# Shaping an antibody Fv against a STAS/SEC14 domain protein

The starting design is an antibody Fv set against a STAS/SEC14 domain-containing protein from Sphingomonas chungangi.

Target sequence: MIERVWDEETGIIYVSGLGEWTQADVDDHYSALRRMIGDLRREGKPIRVLSDISQATRQGYAREEHILTQMRRTFRAGDRVAMVTAGASDKAYVRSIVTGLDIAVFASKLPAEMWLLLDEVGAPPPSP

Starting design: VH: QVQLVQSGAELKKPGSSVKVSCKASGYNLEYIIFNWVKQAPGQGLEWIGRISRLNDKTHYNQDFKDKATLTVDKSTNTAYMELSSLRSEDTAVYYCARILAHVLYDWGQGTLVTVSS VL: DIQMTQSPSTLSASVGDRVTITCKASENVSEYLSWYQQKPGKAPKLLIYGISYLLTGVPSRFSGSGSGTDFTLTISSLQPDDFATYYCGQSKKLPITFGQGTKVEVK

A model of the two together, with the target as the first chain:
């Protein structure tokens, strides 16, 4: 299951991914996310996404490649995208998958939120 | 980098009012939430309240509800705190601060308000 | 309101000492605990957020630990620049509340 919520107080799109996903789950999510992002761009708002996958299982190679394709179709230069994993092992795994994308990976939510909200691009926070 | 610059020191008589300003400059100012903090001489920190630039929504510490009024001017990115019916215990340094990821990340330099007869 | 209690109120220490400051919340504040440093005549400065995350530029001799209601700021080897007053703060629930402060001064 994948959900998305716009938080107008922070300007962050919160995505929550739980468990294992079908291709339809992924396609439905990215279709809705692109619509939400499109609305925000028309309003002149910056795009900041926190994707909490700490409760997701590893999806497997074919699904992960499809997700990467969807990410490339969705995000542009200047967007800030943070992924939050369950811990250091999953952080390393996810980082290896998204190496070719401008996506920051974190092991907890607060440093991800801090990074998304900072005015300047900074170094990733130290591993927990 | 966001910078917060506050108005200068104020010397006031009991019963009067004062309006302290806090001007924000930098990036990402549309979502800024201004917080105000009191520090009486030799004392700790006491949160007064906050105001959102986006929608003017305020939250007040109950202890300051009848003392402080928070406003914001979106065109200048300037927050204001007005303190009414000034008394000697209102003598303090007043800070504005920007909240970021649930913490008071950027701080203004402070404004000394002295209330004396 | 969530009460934050720091101890000690004042701590005398020498350069090179290991300094430990504790902070206790009257109820669970989860990870929404921060530490601030304040020098005389200056605004507070954020050091640590989320219990243990150091801001960029904060020396690695500073560390935070704890969970829920009990938290600790540690300076592993006190330096001359570290003589200051330290405050813990919680931001889980409004009003934001702070500990009373711990003054770290020259022994």
């Amino acid at each position: 299951m994948i959900e998305r919520v716009w938080d107008e107080e922070t300007g962050i799109i919160y995505v929550s991914g739980l468990g294992e996903w079908t291709q339809a789950d992924v396609d439905d999510h990215y279709s809705a996310l692109r619509r939400m992002i499109g609305d925000l761009r028309r309003e002149g708002k910056p795009i900041r996404v926190l994707s909490d996958i700490s409760q997701a299982t590893r999806q497997g190679y074919a699904r992960e490649e499809h997700i990467l394709t969807q990410m490339r179709r969705t995000f542009r230069a200047g967007d800030r995208v943070a992924m939050v994993t369950a811990g250091a092992s999953d952080k390393a795994y996810v980082r290896s998958i998204v190496t070719g994308l401008d996506i920051a990976v974190f092991a907890s939510k607060l440093p991800a939120e801090m990074w998304l909200l900072l005015d300047e691009v900074g170094a990733p926070p130290p591993s927990p | 980098q966001v910078q917060l610059v506050q108005s200068g020191a104020e010397l006031k008589k009991p019963g009067s009012s004062v309006k302290v300003s806090c001007k924000a400059s930098g990036y990402n100012l549309e979502y800024i939430i201004f917080n105000w903090v009191k520090q009486a001489p030799g004392q700790g920190l006491e949160w007064i309240g906050r105001i959102s630039r986006l929608n003017d929504k305020t939250h007040y510490n109950q202890d300051f509800k009848d003392k402080a009024t928070l406003t914001v001017d979106k065109s200048t990115n300037t927050a204001y705190m007005e303190l009414s019916s000034l008394r000697s215990e209102d003598t303090a340094v007043y800070y504005c601060a920007r909240i970021l990821a649930h913490v008071l990340y950027d701080w203004g330099q402070g404004t000394l308000v002295t209330v004396s007869s | 309101d969530i009460q934050m209690t720091q101890s000690p109120s004042t701590l005398s220490a020498s350069v090179g000492d290991r300094v430990t400051i504790t902070c206790k919340a009257s109820e669970n504040v989860s990870e929404y605990l921060s530490w601030y440093q304040q020098k005389p005549g200056k605004a507070p400065k954020l050091l640590i957020y989320g219990i243990s995350y150091l801001l960029t530029g904060v020396p690695s001799r500073f560390s935070g630990s704890g969970s829920g209601t009990d938290f600790t700021l540690t300076i592993s080897s006190l330096q001359p620049d570290d003589f200051a007053t330290y405050y813990c703060g919680q931001s889980k629930k409004l009003p934001i509340t702070f500990g009373q402060g711990t003054k770290v001064e020259v022994k």

Numbering runs sequentially along each chain. Antibody residues are labelled heavy or light, and all others belong to the target.

CDR-H3 and the light chain surround a target helix bearing Leu110, Pro111, Met114, Leu117 and Leu118. Just beyond it, Asp119 forms a salt bridge with heavy Arg98. CDR-H1 and CDR-H2 reach an acidic loop around Glu8. All structures and binding outcomes here are computed predictions, with no affinity measurements behind them.

## The light chain at the helix

Proline in place of light Tyr49, with serine in place of light Tyr53, presumably makes the binder far inferior to the starting design. Framework Tyr49 of the light chain covers Leu110, Pro111 and Met114, while light Tyr53 touches Pro111 and hydrogen-bonds to Ser108. The candidate cannot be placed reliably, plausibly because both rings are gone and proline constrains the backbone.

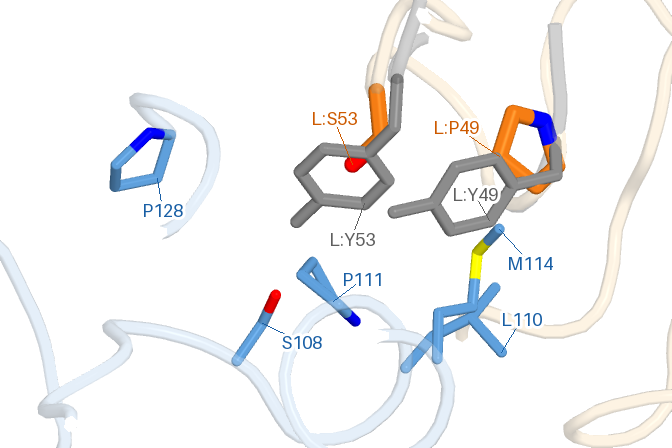
Proline at light 49 and serine at light 53 near Ser108, Leu110, Pro111 and Met114, with old side chains gray, new ones orange and target residues blue. Throughout, dashed lines are the polar contacts of just the one model drawn; the discussion ignores those that don't recur across predictions.

Aspartate in place of light Glu31 appears inconsequential for predicted binding. The shorter CDR-L1 side chain keeps its charge and still touches Leu110. The starting design remains the current lead.

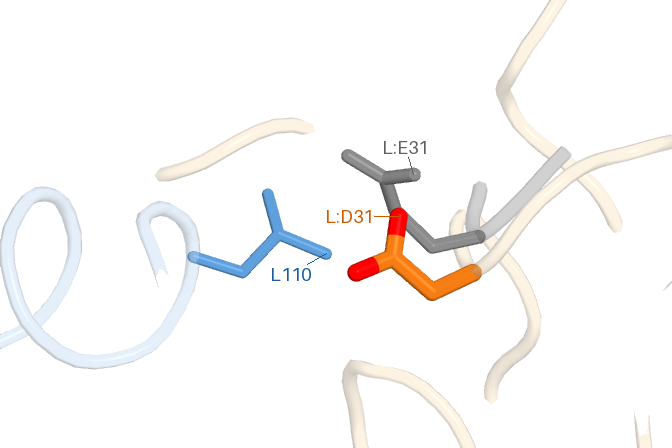
Aspartate in place of light Glu31, beside Leu110.

A candidate with threonine in place of heavy Arg50 and phenylalanine in place of light Tyr32 is judged far worse in predicted binding. Heavy Arg50 has no stable target partner, whereas light Tyr32 rests against Leu110. No dependable complex emerges, so contacts cannot show which substitution is responsible.

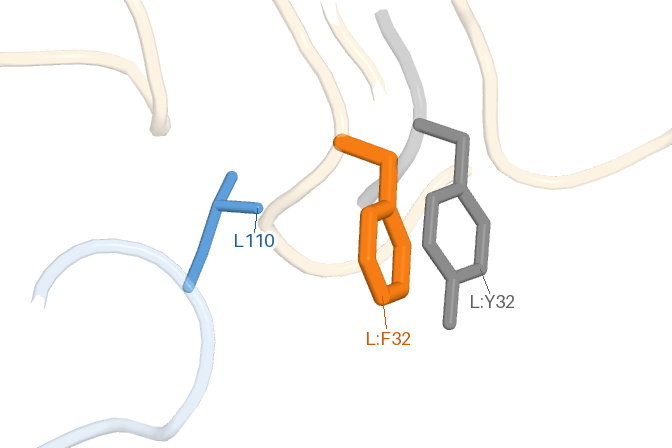
Phenylalanine in place of light Tyr32, beside Leu110.

## The heavy loops and the rim of the helix

With lysine in place of heavy Leu54 and alanine in place of light Gly50, the modelled hold on the target is stronger. The lysine gives up leucine's contact with Glu8 and approaches the like-charged Lys45, which hardly explains a gain. The alanine's methyl group, however, turns a glancing contact with Leu110 into packing. Light Glu31 gains hydrogen bonds to Ser108 and the Leu110 backbone, and heavy Asn28 bonds to Asp119, while light Tyr53 releases Ser108. Both substitutions enter the current lead.

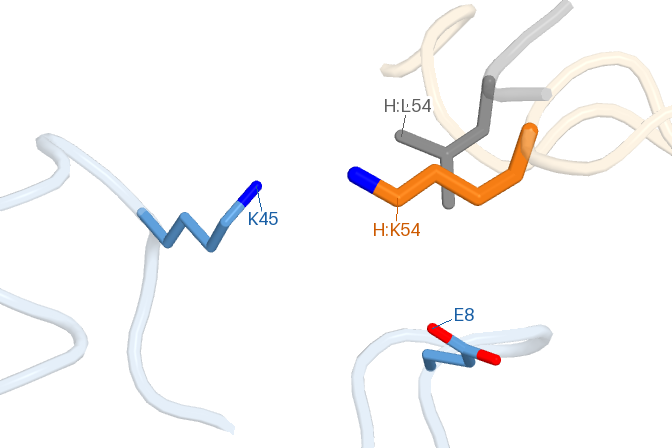
Lysine in place of heavy Leu54, with Glu8 and Lys45.

For serine in place of heavy Ala101 and phenylalanine in place of light Tyr32, predicted binding is much lower. The serine keeps alanine's contacts with Glu113 and Met114 and adds hydrogen bonds to the helix backbone, and the phenylalanine still meets Leu110. Light Glu31 loses its bonds to Ser108 and Leu110, however, and light Tyr49 leaves Leu110. The new bonds may not repay these losses.

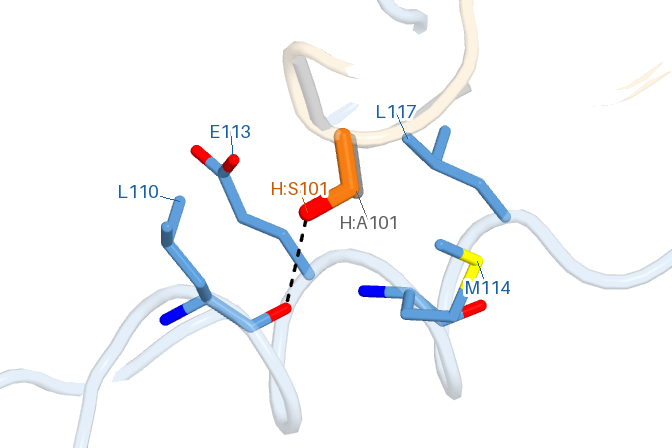
Serine in place of heavy Ala101, among Leu110, Glu113, Met114 and Leu117.

Arginine in place of heavy Lys57, with phenylalanine in place of light Tyr32, presumably leaves the binder inferior to the current lead. The arginine forms a salt bridge with Glu9, which lysine only brushes, and the ring stays against Leu110. These contacts do not explain the decline, though the recurring loss of the tyrosine hydroxyl is a suspect.

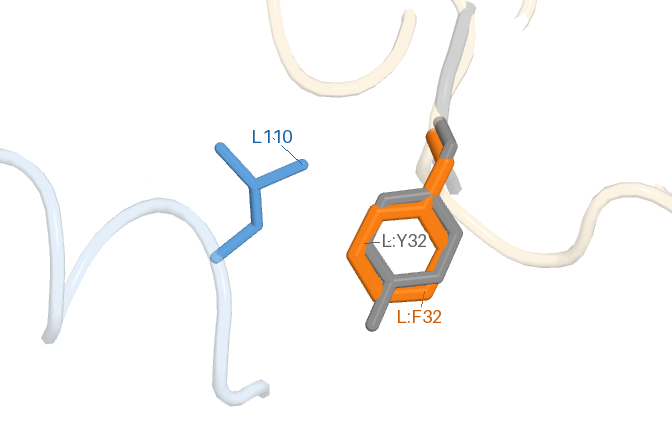
Phenylalanine in place of light Tyr32, next to Leu110.

Phenylalanine in place of heavy Tyr27, with serine in place of heavy Arg98, appears detrimental to predicted binding. Either ring lies against Asp119, but serine cannot reproduce arginine's salt bridge to it. That loss is the likelier cause, despite a new contact between heavy Gln1 and Leu118.

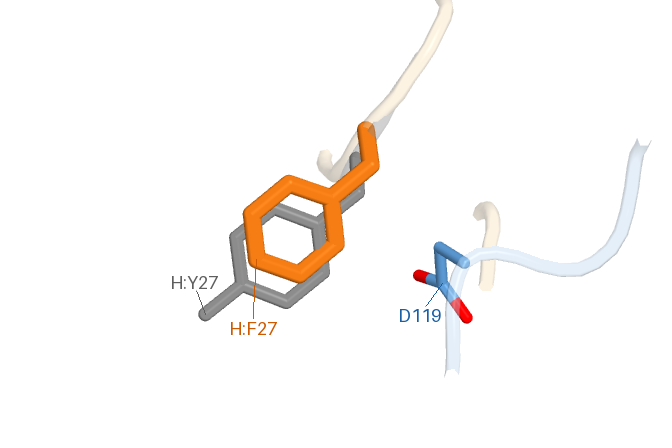
Phenylalanine in place of heavy Tyr27, beside Asp119.

A candidate with valine in place of heavy Asn55 and histidine in place of light Tyr53 is judged about equivalent in predicted binding. Valine trades a hydrogen bond to Glu9 for packing against Glu8 and Glu9, and heavy Ile33 and Ser52 also meet Glu9. Histidine retains Pro111 but loses tyrosine's reach to Pro126, Ser127 and Pro128. A gain and a loss may cancel, and neither substitution is kept.

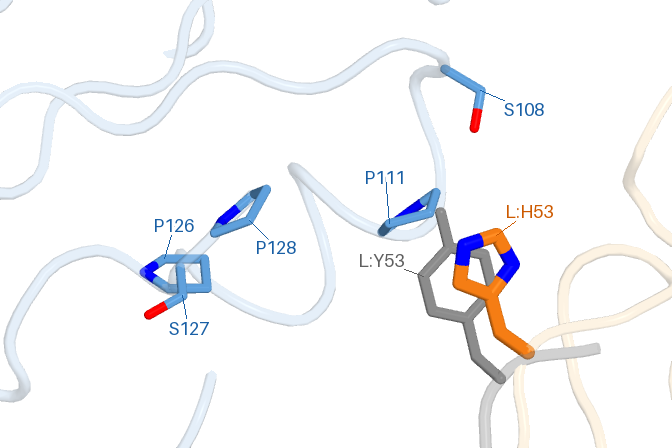
Histidine in place of light Tyr53, with Pro111, Pro126, Ser127 and Pro128.

With phenylalanine in place of both heavy Ala101 and light Tyr32, the modelled hold is far weaker. No trustworthy arrangement is found. Heavy Ala101 sits against Glu113 and Met114, where a ring may not fit, but the light-chain change beside Leu110 could also contribute.

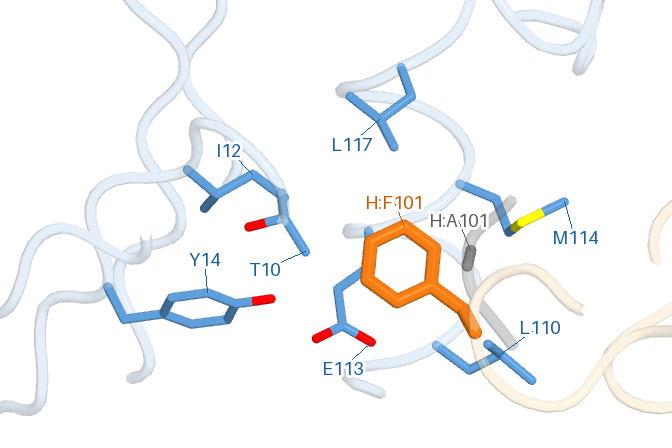
Phenylalanine in place of heavy Ala101, with Leu110, Glu113, Met114 and Leu117.

For lysine in place of heavy Arg98 and tryptophan in place of light Tyr32, predicted binding is much lower. The placement is again too uncertain to interpret. Lysine may pair less well with Asp119, or tryptophan may crowd Leu110.

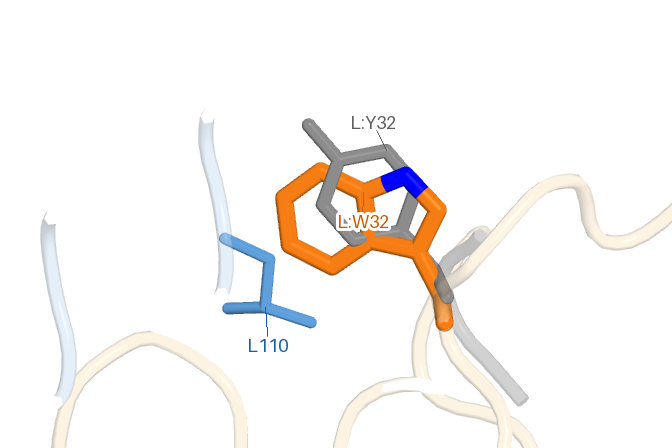
Tryptophan in place of light Tyr32, beside Leu110.

## The acidic loop and the helix face

Isoleucine in place of heavy Asn55 presumably makes the binder superior to the current lead. Like valine, it exchanges the Glu9 hydrogen bond for packing against Glu8 and Glu9, while heavy Ile33 and Ser52 close in on Glu9. Glutamate has a nonpolar stem beneath its charge, which a branched hydrocarbon probably covers well. This substitution, tested alone, is carried forward.

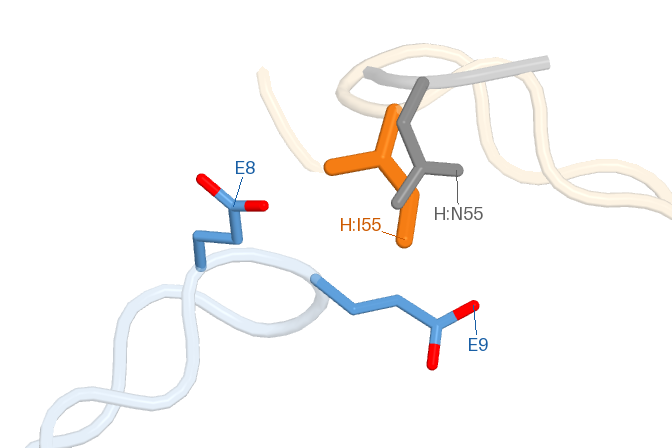
Isoleucine in place of heavy Asn55, beside Glu8 and Glu9.

Tyrosine in place of heavy Leu100, tryptophan in place of light Tyr49 and tyrosine in place of light Ser52 together appear highly detrimental to predicted binding. Heavy Tyr100 keeps Met114 and Leu117, reaches Leu118 and bonds to the backbone. The tryptophan adds Pro111 to its Leu110 and Met114 contacts, while light Tyr52 loses serine's faint touch on Pro128. Heavy Arg50 gains a salt bridge to Glu9, but heavy Arg98 loses Asp119. The added bulk may shift the fit despite the extra contacts.

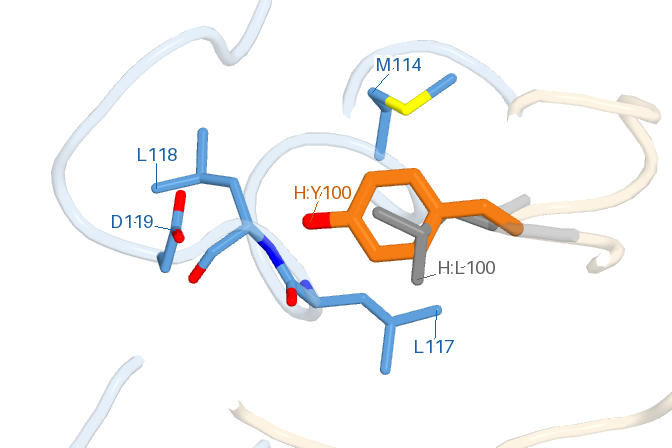
Tyrosine in place of heavy Leu100, with Met114, Leu117, Leu118 and Asp119.

A candidate with arginine in place of heavy Tyr31, methionine in place of heavy Ile99 and lysine in place of heavy His102 is judged better in predicted binding. The arginine leaves Trp6, keeps Thr10 and Gly11, and binds Glu8 through both a salt bridge and a backbone hydrogen bond, although it lies near Lys45. Neither of the other new residues touches the target consistently. Heavy Lys54 now pairs with Glu8 and heavy Arg50 with Glu9, while heavy Leu100 reaches Leu118. Charge matching at the acidic loop plausibly outweighs the lost salt bridges from heavy Glu30 to Lys45 and heavy Arg98 to Asp119. All three substitutions join the current lead, with their separate effects unknown.

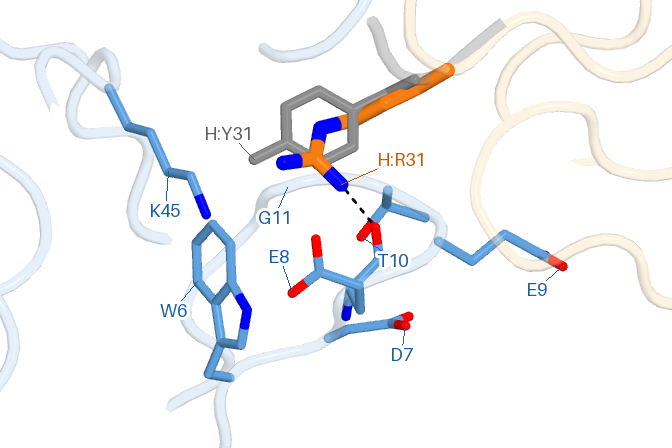
Arginine in place of heavy Tyr31, with Trp6, Glu8, Thr10, Gly11 and Lys45.

With tyrosine in place of heavy Ile55 and methionine in place of light Glu31, the modelled hold is far weaker. The tyrosine still touches Glu8 and Glu9, but heavy Ile33, Arg50 and Ser52 lose Glu9 as heavy Arg31 gains it. Methionine touches Ser108 and Leu110 but cannot replace glutamate's hydrogen bonds to Ser108 and the backbone of Lys109 and Leu110. Either disturbance could be costly.

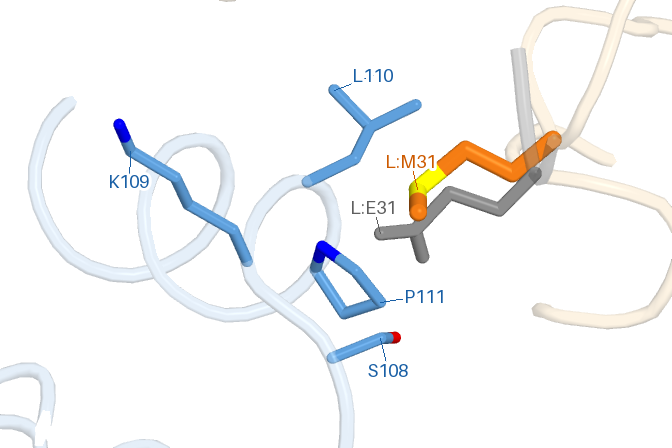
Methionine in place of light Glu31, with Ser108, Lys109 and Leu110.

For leucine in place of heavy Lys54, glycine in place of light Ala50 and asparagine in place of light Tyr53, predicted binding is lower. Leucine touches Glu8 without a salt bridge, and heavy Arg31 loses its own bridge there. Glycine only grazes Leu110, and asparagine abandons Pro111 and Pro128. Both regions seem to loosen.

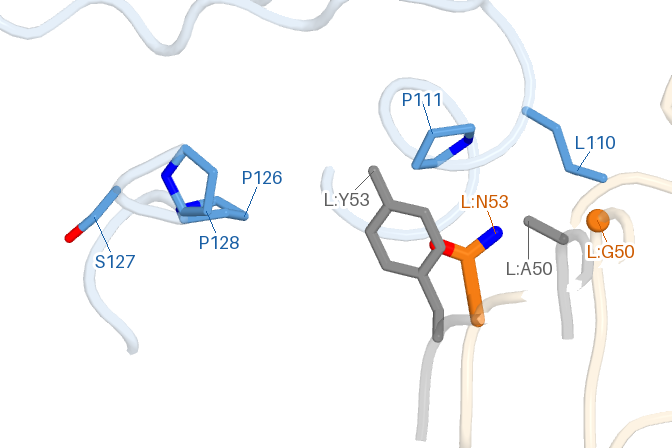
Asparagine at light 53 and glycine at light 50, with Leu110, Pro111 and Pro128.

Lysine in place of heavy Arg31, with alanine in place of heavy Val103, presumably makes the binder far inferior to the current lead. Lysine keeps Thr10 and Gly11 but loses Glu8, and heavy Lys54 also loses its bridge to that residue. Alanine falls short of Leu110 and Met114, which valine covers. Positive charge alone may be insufficient at heavy 31, though the lost helix packing could equally explain the result.

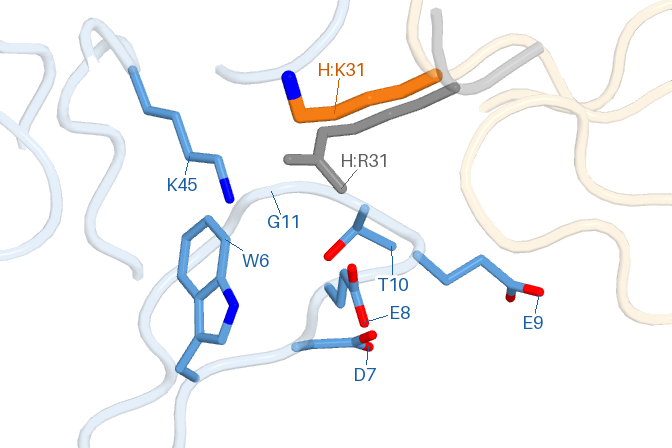
Lysine in place of heavy Arg31, with Glu8, Thr10, Gly11 and Lys45.

Asparagine in place of heavy Arg50 appears inconsequential for predicted binding. The salt bridge to Glu9 disappears, as does the contact of heavy Leu100 with Leu118, suggesting that both are dispensable here. The current lead keeps arginine.

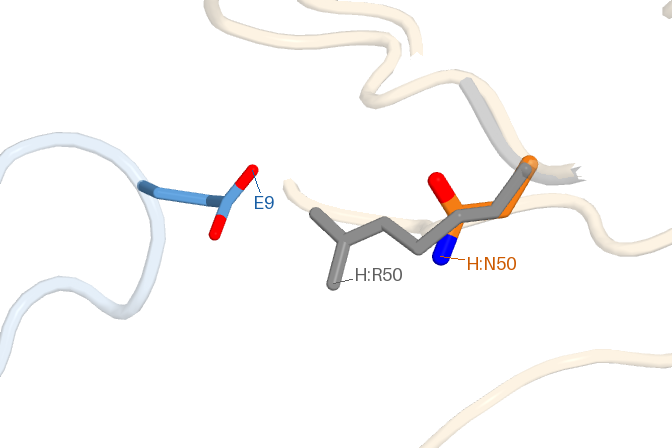
Asparagine in place of heavy Arg50, beside Glu9.

## The complete interface

The best design overall carries heavy Arg31, Lys54, Ile55, Met99 and Lys102, together with light Ala50. It is predicted to bind far better than the starting design, with a confidently modelled interface.

Final design: VH: QVQLVQSGAELKKPGSSVKVSCKASGYNLERIIFNWVKQAPGQGLEWIGRISRKIDKTHYNQDFKDKATLTVDKSTNTAYMELSSLRSEDTAVYYCARMLAKVLYDWGQGTLVTVSS VL: DIQMTQSPSTLSASVGDRVTITCKASENVSEYLSWYQQKPGKAPKLLIYAISYLLTGVPSRFSGSGSGTDFTLTISSLQPDDFATYYCGQSKKLPITFGQGTKVEVK

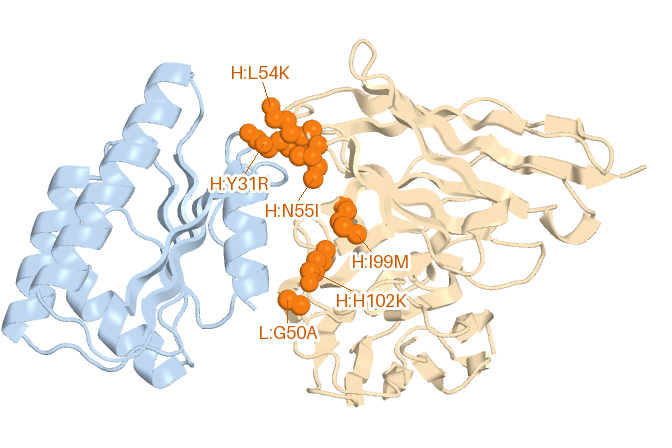
The final complex, with the target pale blue, the binder pale orange and side chains that differ from the start as orange spheres.

The predictions favor closely fitted nonpolar coverage of Leu110, Met114 and Leu118, supplied by heavy Leu100, Ala101, Val103 and Tyr105 and light Tyr32, Tyr49 and Ala50. Light Tyr53 covers Pro111 and Pro128, while light Glu31 accepts hydrogen bonds where the helix begins.

At the acidic loop, they favor heavy Arg31 and Lys54 facing Glu8, with a branched hydrophobic residue at heavy 55 against Glu8 and Glu9. Salt bridges are not equally valuable: the one from heavy Arg50 seems optional, and the best design lacks the one to Asp119.

The predictions discourage bulkier rings against the helix, trimming its existing cover, removing the carboxylate at light 31, and replacing light Tyr32 or heavy Arg98. These cautions rest on combined substitutions, so the blame at any single position remains an inference.